The target is a glutaredoxin domain-containing protein from Saccharomycetaceae.

Target sequence: MVSQETINRVKEMINEKEIFIASKTYCPYCFSTIKTLFEELKVPKSKALVLQLNEMDDGADIQEALFEINGQKTVPNIYINGKHIGGNSQLQDLKESGELDDLLEPIME

Starting nanobody, numbered sequentially along its chain: QWQLVESGGGLVQAGGSLRLSCTASGFTDDIEYMGWYRQTAGNEREWVAFIDYDGFTIYADSVKGRFTISRDNAKNTVYLQMNSLKPEDTAVYYCAADGMLENELSWGQGTPVTVSS

Predicted structure:
């Protein structure tokens, strides 16, 4: 059972920077997300908090807290400007529609 | 944990096709995604193609349009259809799987693929 204290801490992390990504270092879907944001679209890495859950002592607790907050069990778990985007497939859908560029515009300044 | 068993590797001429399969056993309901890495001599393993529990597929740029990953949930099996094979595709292909709350990939033994020119 994940504690309310952990849930509150994760909510704070989600809003710490313009982009939040819960990730795992070996996950190919996370590689795709990171490539899209930071290599293809050139989002500055300083605008993002990327957690590599498999390298953190409390990574499993964070993942469970995210599931409680937004219903998503999986990584990558992505927020842009405090809005839950979902996983890699949802991010790629936003990119294909052009909506991702709109969401990123204020961050790129 | 899962036990992953690959099959389908072998020797094939450039331009040819192979179909790899990987069957998972154990507590397979927890698997979030399965797919394939490959490794050439002297290099790190590189990811090739994956399919997740929602059916969303991803491919490395080097294989897009030539390889197709698919899944048979009833058999806990994923398949990699490899078409238009090139000598550069020569590698040991490893099935890999991961699940929620796991912190490392589970690996098969590997199945060698050799593509002759």
């Amino acid at each position: 059972m994940v504690s309310q204290e952990t849930i509150n801490r994760v909510k704070e992390m989600i809003n710490e920077k313009e982009i939040f990504i819960a990730s795992k270092t070996y996950c190919p879907y996370c590689f795709s997300t990171i490539k899209t944001l930071f290599e293809e679209l050139k989002v500055p890495k300083s605008k993002a908090l990327v957690l590599q859950l498999n390298e953190m002592d409390d990574g499993a607790d964070i993942q469970e807290a995210l599931f409680e907050i937004n219903g998503q069990k999986t990584v990558p778990n992505i927020y842009i400007n405090g809005k839950h985007i979902g996983g890699n497939s949802q991010l790629q859908d936003l990119k294909e529609s052009g909506e991702l560029d709109d969401l990123l515009e204020p961050i790129m300044e | 944990q899962w036990q992953l068993v690959e099959s389908g590797g072998g020797l094939v001429q450039a331009g040819g096709s192979l179909r790899l399969s990987c069957t998972a056993s154990g507590f397979t309901d927890d698997i979030e995604y399965m797919g394939w890495y490959r490794q050439t001599a002297g290099n790190e393993r590189e990811w090739v193609a994956f399919i997740d529990y929602d059916g969303f597929t991803i491919y490395a740029d080097s294989v897009k349009g030539r390889f197709t990953i698919s899944r048979d949930n009833a058999k806990n099996t994923v398949y990699l259809q490899m078409n238009s094979l090139k000598p550069e595709d020569t590698a040991v292909y490893y099935c890999a799987a991961d699940g929620m709350l796991e912190n490392e990939l589970s690996w098969g033994q590997g199945t060698p693929v050799t593509v002759s020119s």

Every structure and outcome described here comes from computation, not from measurement.

## Variant 1: I58N and L101S

With I58N in CDR2 and L101S in CDR3, the nanobody ranked far lower than the starting design, which remained the template. Binder I58 had rested against target P28 and Y29, whereas L101 had only grazed the target. The variant could not be placed reliably, so its contacts are unknown. A polar asparagine may be a poor partner for those two rings, though this pair of edits could not settle the cause.

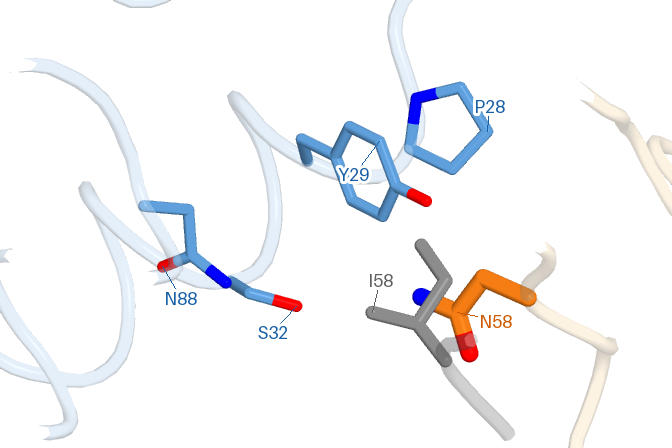
I58N near target P28, Y29, S32 and N88, with the old side chain in gray, the new one in orange and target residues in blue. Dashes in these pictures mark polar contacts in a single prediction; only those that persist from model to model count as bonds in the text.

## Variant 2: L101S and E102R

Pairing L101S with E102R left the ranking about level, and neither edit was kept. Serine gave up leucine's glancing contacts with target K24, A60, Q63 and E64. Binder R102 preserved the backbone hydrogen bonds to target K24 and Y26, which may explain why reversing the charge mattered little. Since L101S was tolerated here, I58N became the likelier culprit in variant 1.

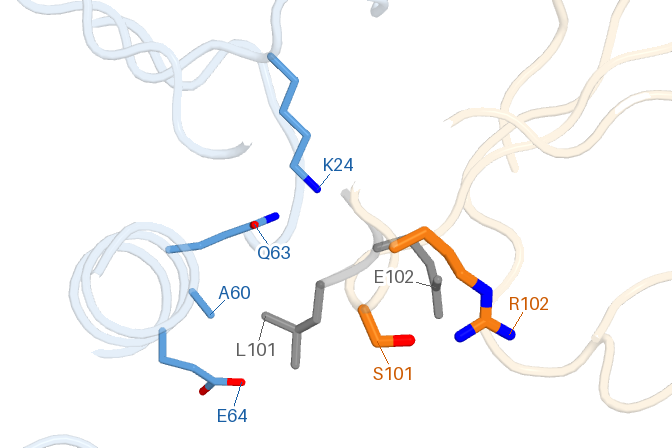
L101S and E102R beside target K24, A60, Q63 and E64.

## Variant 3: E32D and D52N

The variant carrying E32D in CDR1 and D52N in CDR2 was predicted to bind more tightly and became the template. The shorter D32 still lay against target T74, and the neutral N52 kept its packing and backbone hydrogen bond with target Y29. Elsewhere, binder M100 gained a backbone hydrogen bond to target Q63 and contact with T74. CDR3 may have settled closer, but the contacts did not reveal which edit was responsible.

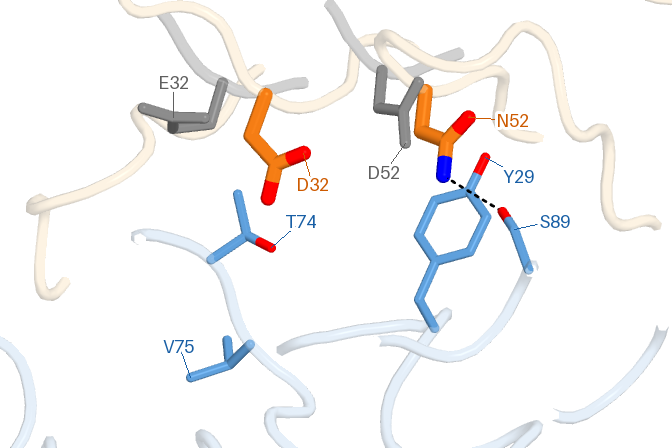
E32D and D52N with target Y29, T74, V75 and S89.

## Variant 4: N52W, F56V and E104Y

Together, N52W, F56V and E104Y ranked far lower and were dropped. In the template, binder N52 and F56 both lay against target Y29, with F56 also reaching S89 and Q92, while binder E104 made a backbone hydrogen bond to target Y26. No dependable binding pose emerged for the variant. Tryptophan may have crowded target Y29 while valine covered less of the surface beside it.

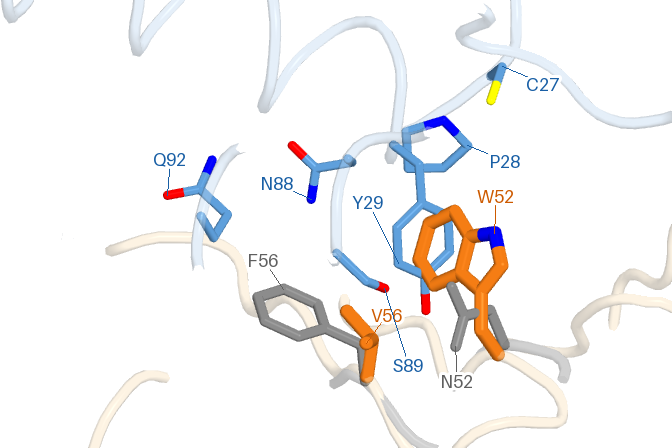
N52W and F56V laid onto the template's pose, near target P28, Y29, S89 and Q92.

## Variant 5: F50V and D98E

Predicted binding was essentially unchanged by F50V and D98E, so the template stayed. The smaller V50 still met target P28 and Y29. The longer E98 kept its hydrogen bond and packing with target Y26 and added a salt bridge to K24. Binder L101 and N103 also picked up contacts, but Y37 and E102 lost their hydrogen bonds to target Y26, so gains and losses may have cancelled.

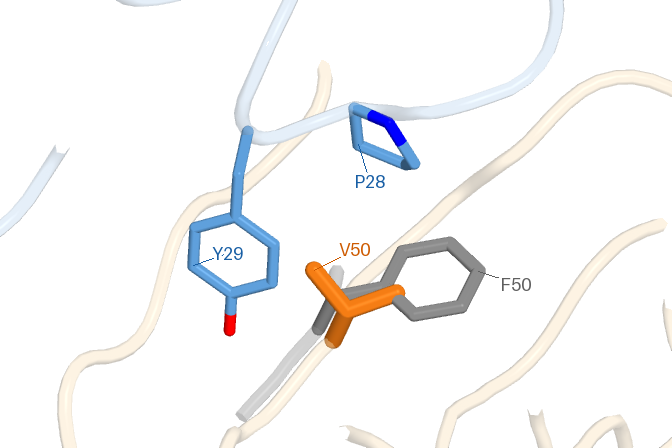
F50V next to target P28 and Y29.

## Variant 6: I58Y and M100F

Combining I58Y with M100F gave far weaker predicted binding, and the variant was set aside. Binder Y58 still touched target P28 and Y29 and now reached S32. F100 reproduced methionine's contacts with target Q63, K73 and T74, and binder L101 gained contact with target E64. These contacts did not explain the drop, although variant 1 had already suggested that position 58 was sensitive.

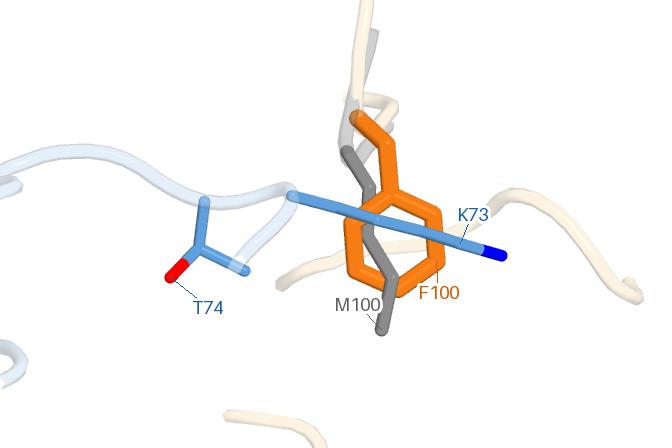
M100F beside target K73 and T74.

## Variant 7: F56H and M100F

M100F returned alongside F56H, and the variant ranked far higher, becoming the template. Binder H56 stopped packing against target Y29 and Q92 but kept the backbone bond to Y29, and its polar ring formed a hydrogen bond with S89. F100 traded contact with target T74 and the backbone bond to Q63 for packing along the helix at Q63, E64 and F67, a plausible seat for an aromatic ring.

Among other shifts, binder D30 gained a salt bridge to target K73, while binder D61 lost one to target K35. Neither edit could take sole credit, but the result pointed to I58Y as the problem in variant 6.

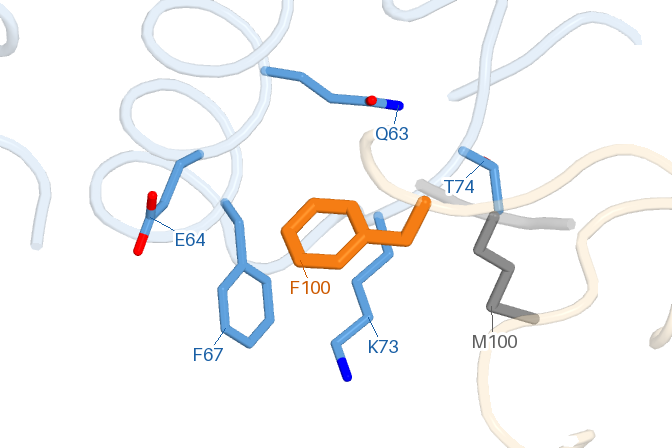
M100F among target Q63, E64, F67, K73 and T74.

## Variant 8: Y33M, N52D and E102R

A variant with Y33M, N52D and E102R was predicted to bind more tightly, and all three edits entered the template. Binder Y33 had covered target C27, P28 and Y29. Methionine reached Y26 as well, perhaps because a flexible chain follows that surface better than a rigid ring.

The restored D52 and the new R102 kept the existing contacts with target Y29 and K24, respectively. A few interactions disappeared, including the salt bridge from binder D30 to target K73. M33 offered the most visible explanation, but it was not tested alone.

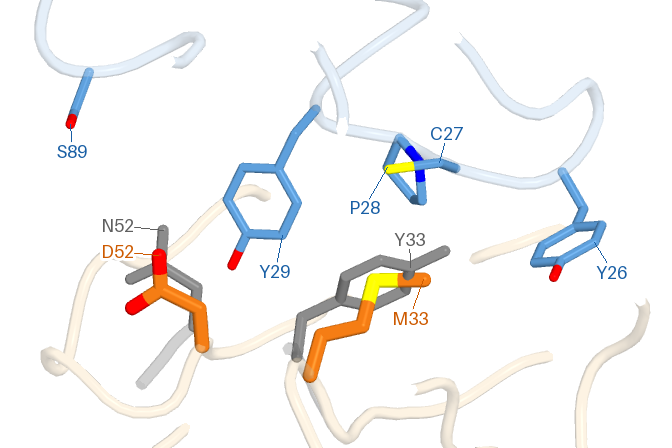
Y33M and N52D with target Y26, C27, P28, Y29 and S89.

## Variant 9: M33F and D98A

M33F and D98A sent the ranking far lower and were not kept. Binder F33 touched the same target residues as methionine. D98, however, had by now formed a salt bridge with target K24 in addition to its hydrogen bond and packing with Y26, and alanine only brushed Y26. Removing the carboxylate was a likely cost, though the stiffer ring at binder position 33 may have contributed.

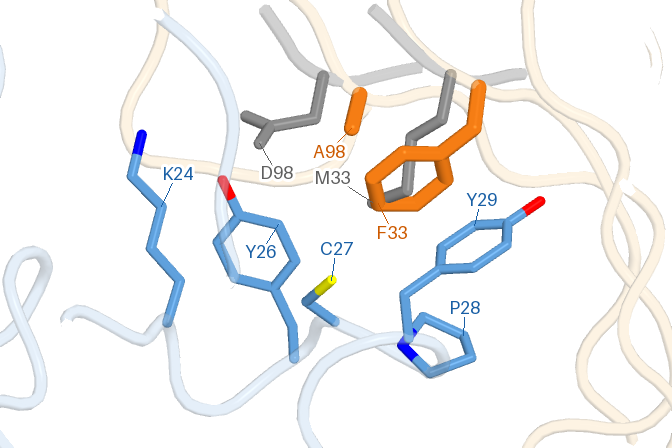
M33F and D98A near target K24 and Y26 through Y29.

## Variant 10: F50Y and N103P

With F50Y and N103P, the nanobody was predicted to bind far more weakly, leaving the template in place. Binder Y50 held on to target P28 but lost Y29, and P103 loosened the contact with target N54. Binder M33 also slipped off target Y26 and P28, as did binder W47 off target F31. The added hydroxyl may have disturbed this cluster, or proline may have bent CDR3 unfavorably.

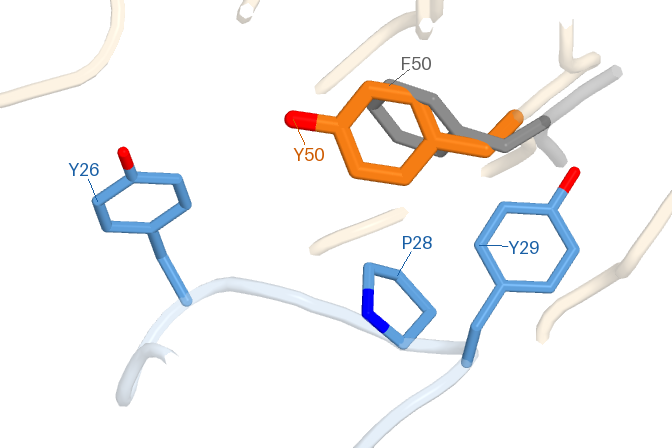
F50Y beside target Y26, P28 and Y29.

## Variant 11: M33I, H56F and E104L

The combination of M33I, H56F and E104L ranked far below the template and was discarded. Where methionine had spanned target Y26 through Y29, the shorter, branched isoleucine reached only Y29. Binder F56 regained packing with target Y29, and L104 preserved the backbone bond to target Y26. Binder F100 moved from target Q63 and F67 toward T74, so poorer packing in two places may account for the result.

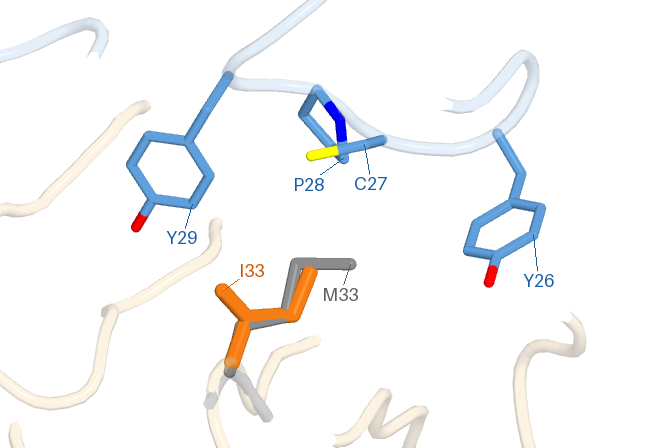
M33I with target Y26, C27, P28 and Y29.

## Variant 12: F50E and I58V

Predicted binding was far weaker after F50E and I58V, and neither carried forward. Binder E50 retained the contacts with target P28 and Y29 but put a charge against their largely nonpolar rings. V58, a carbon shorter than isoleucine, no longer reached target P28. Binder M33 and W47 lost the same contacts as in variant 10, suggesting that these side chains pack as a unit.

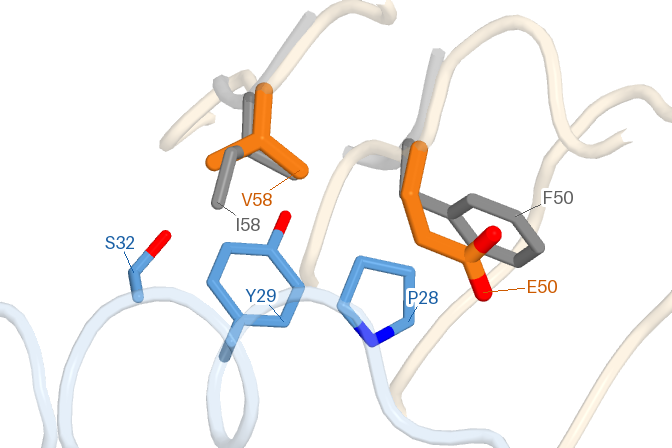
F50E and I58V near target P28, Y29 and S32.

## Variant 13: H56F and E104R

The variant with H56F and E104R ranked far lower, so the template stood. Binder F56 kept histidine's contacts with target Y29 and S89, and R104 kept the backbone bond to target Y26, leaving no clear local explanation. Farther away, binder D32, F100 and L101 lost interactions with target T74, F67 and Q63, respectively. Either the loss of a polar ring or the charge reversal could have shifted the fit.

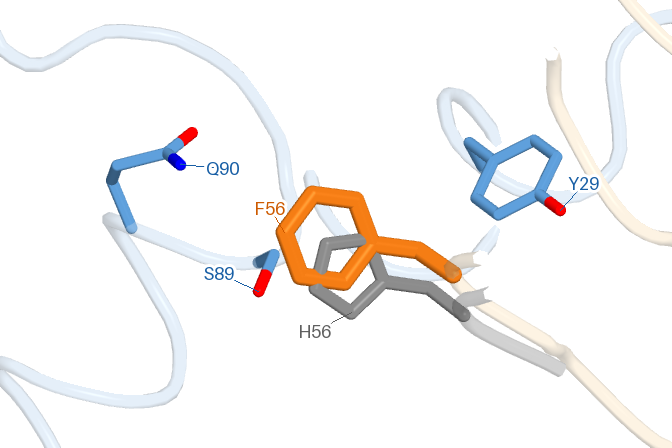
H56F beside target Y29, S89 and Q90.

## Variant 14: M33W, H56M and L101Q

M33W, H56M and L101Q produced a far weaker predicted binder and were dropped. Binder W33 and M56 preserved the earlier contacts at their positions. L101, by contrast, had been seated against target A60, Q63 and E64, and the polar glutamine found no stable contact. Binder F100 also left target Q63 and F67. Leucine had seemed dispensable in variant 2, but it may have mattered more once CDR3 rested on this helix.

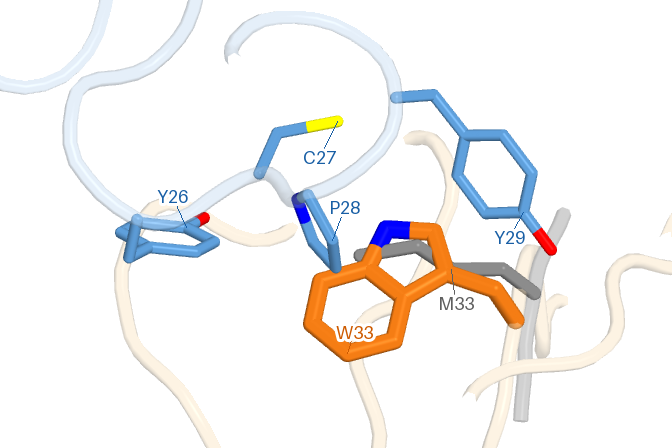
M33W next to target Y26, C27, P28 and Y29.

## Variant 15: D32K, M33F and D98S

Introducing D32K, M33F and D98S lowered the ranking sharply, and the template was retained. Binder K32 still touched target T74, but F33 covered only target C27 and P28. Binder S98 kept a hydrogen bond to target Y26 while losing the packing there and the salt bridge to K24. This fitted a preference for an acid at position 98, although both variants that removed it also carried M33F.

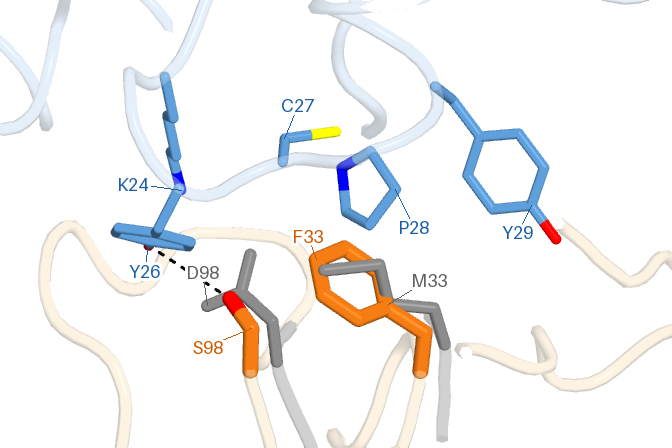
M33F and D98S with target K24 and Y26 through Y29.

## Variant 16: G99Y and L101Y

Placing tyrosines in CDR3 through G99Y and L101Y made predicted binding far weaker, and neither was adopted. Binder Y99 lost glycine's backbone hydrogen bond to target K24. Y101 still lay against target Q63 and E64 but lost A60 and the backbone bond to Q63. Between them, binder F100 again left target Q63 and F67. The loop may need glycine's small size and flexibility to seat its neighbors.

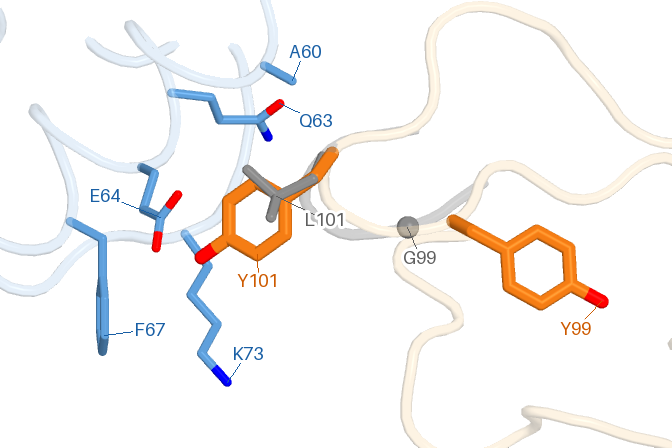
G99Y and L101Y near target A60, Q63, E64, F67 and K73.

## Variant 17: M33K, D52F and R102D

A variant carrying M33K, D52F and R102D ranked far lower and was not kept. It had no trustworthy pose from which to read contacts. Lysine brought a charge to where methionine had covered target Y26 through Y29, and phenylalanine added bulk beside target Y29, echoing variant 4. Binder position 102, linked to target K24 by a backbone bond, had tolerated either charge and seemed the least likely cause.

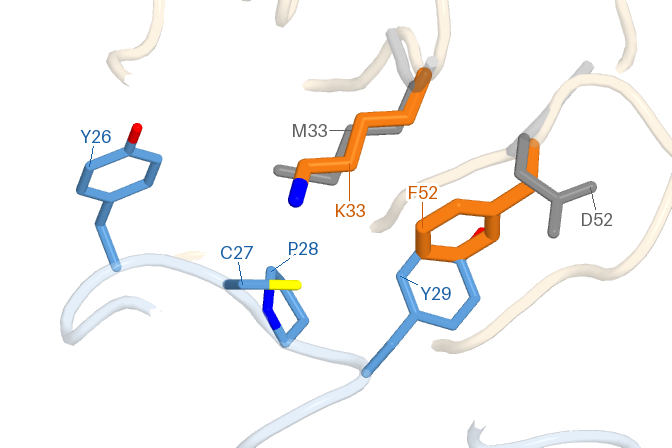
M33K and D52F laid onto the template's pose, beside target Y26 through Y29.

## The final design

Variant 8 was the best overall and was predicted to bind far more tightly than the start, with a confidently modelled interface. It carried E32D, Y33M, F56H, M100F and E102R, with position 52 back at its original aspartate.

Final sequence: QWQLVESGGGLVQAGGSLRLSCTASGFTDDIDMMGWYRQTAGNEREWVAFIDYDGHTIYADSVKGRFTISRDNAKNTVYLQMNSLKPEDTAVYYCAADGFLRNELSWGQGTPVTVSS

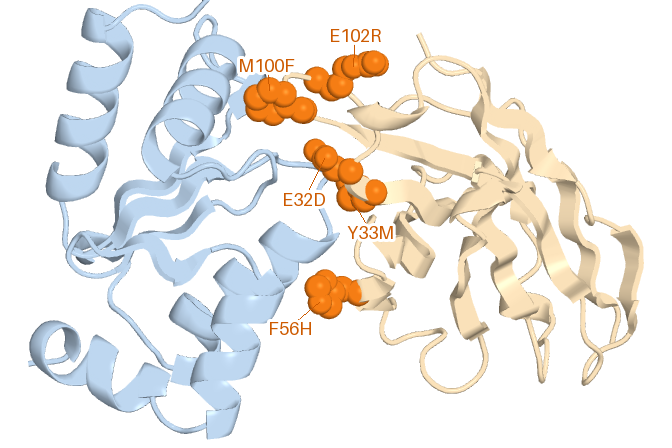
The final complex, with the target in pale blue, the binder in pale orange and side chains that differ from the start as orange spheres.

## What this target wants from a binder

The predictions favor close, mostly nonpolar packing around target Y26 through Y29, supplied by a flexible M33 together with W47, F50 and I58 on the binder. Valine was tolerated at 50, whereas every variant that replaced I58 ranked far lower. Nearby, they favor a small polar residue at binder position 52 and histidine at 56, facing target S89.

In CDR3, they favor an acid at 98 for target K24 and Y26, glycine at 99, and hydrophobic F100 and L101 against the target helix spanning A60 to F67. Binder position 102 made backbone hydrogen bonds and accepted glutamate or arginine. E104 is safer retained, since its replacements appeared only in much lower-ranked variants.

The predictions argue against charge at binder positions 33 or 50, tyrosine at 50, bulky rings at 52 or 99, and changes that draw F100 away from target F67. Because edits always came in groups, each of these preferences remains an inference from combinations.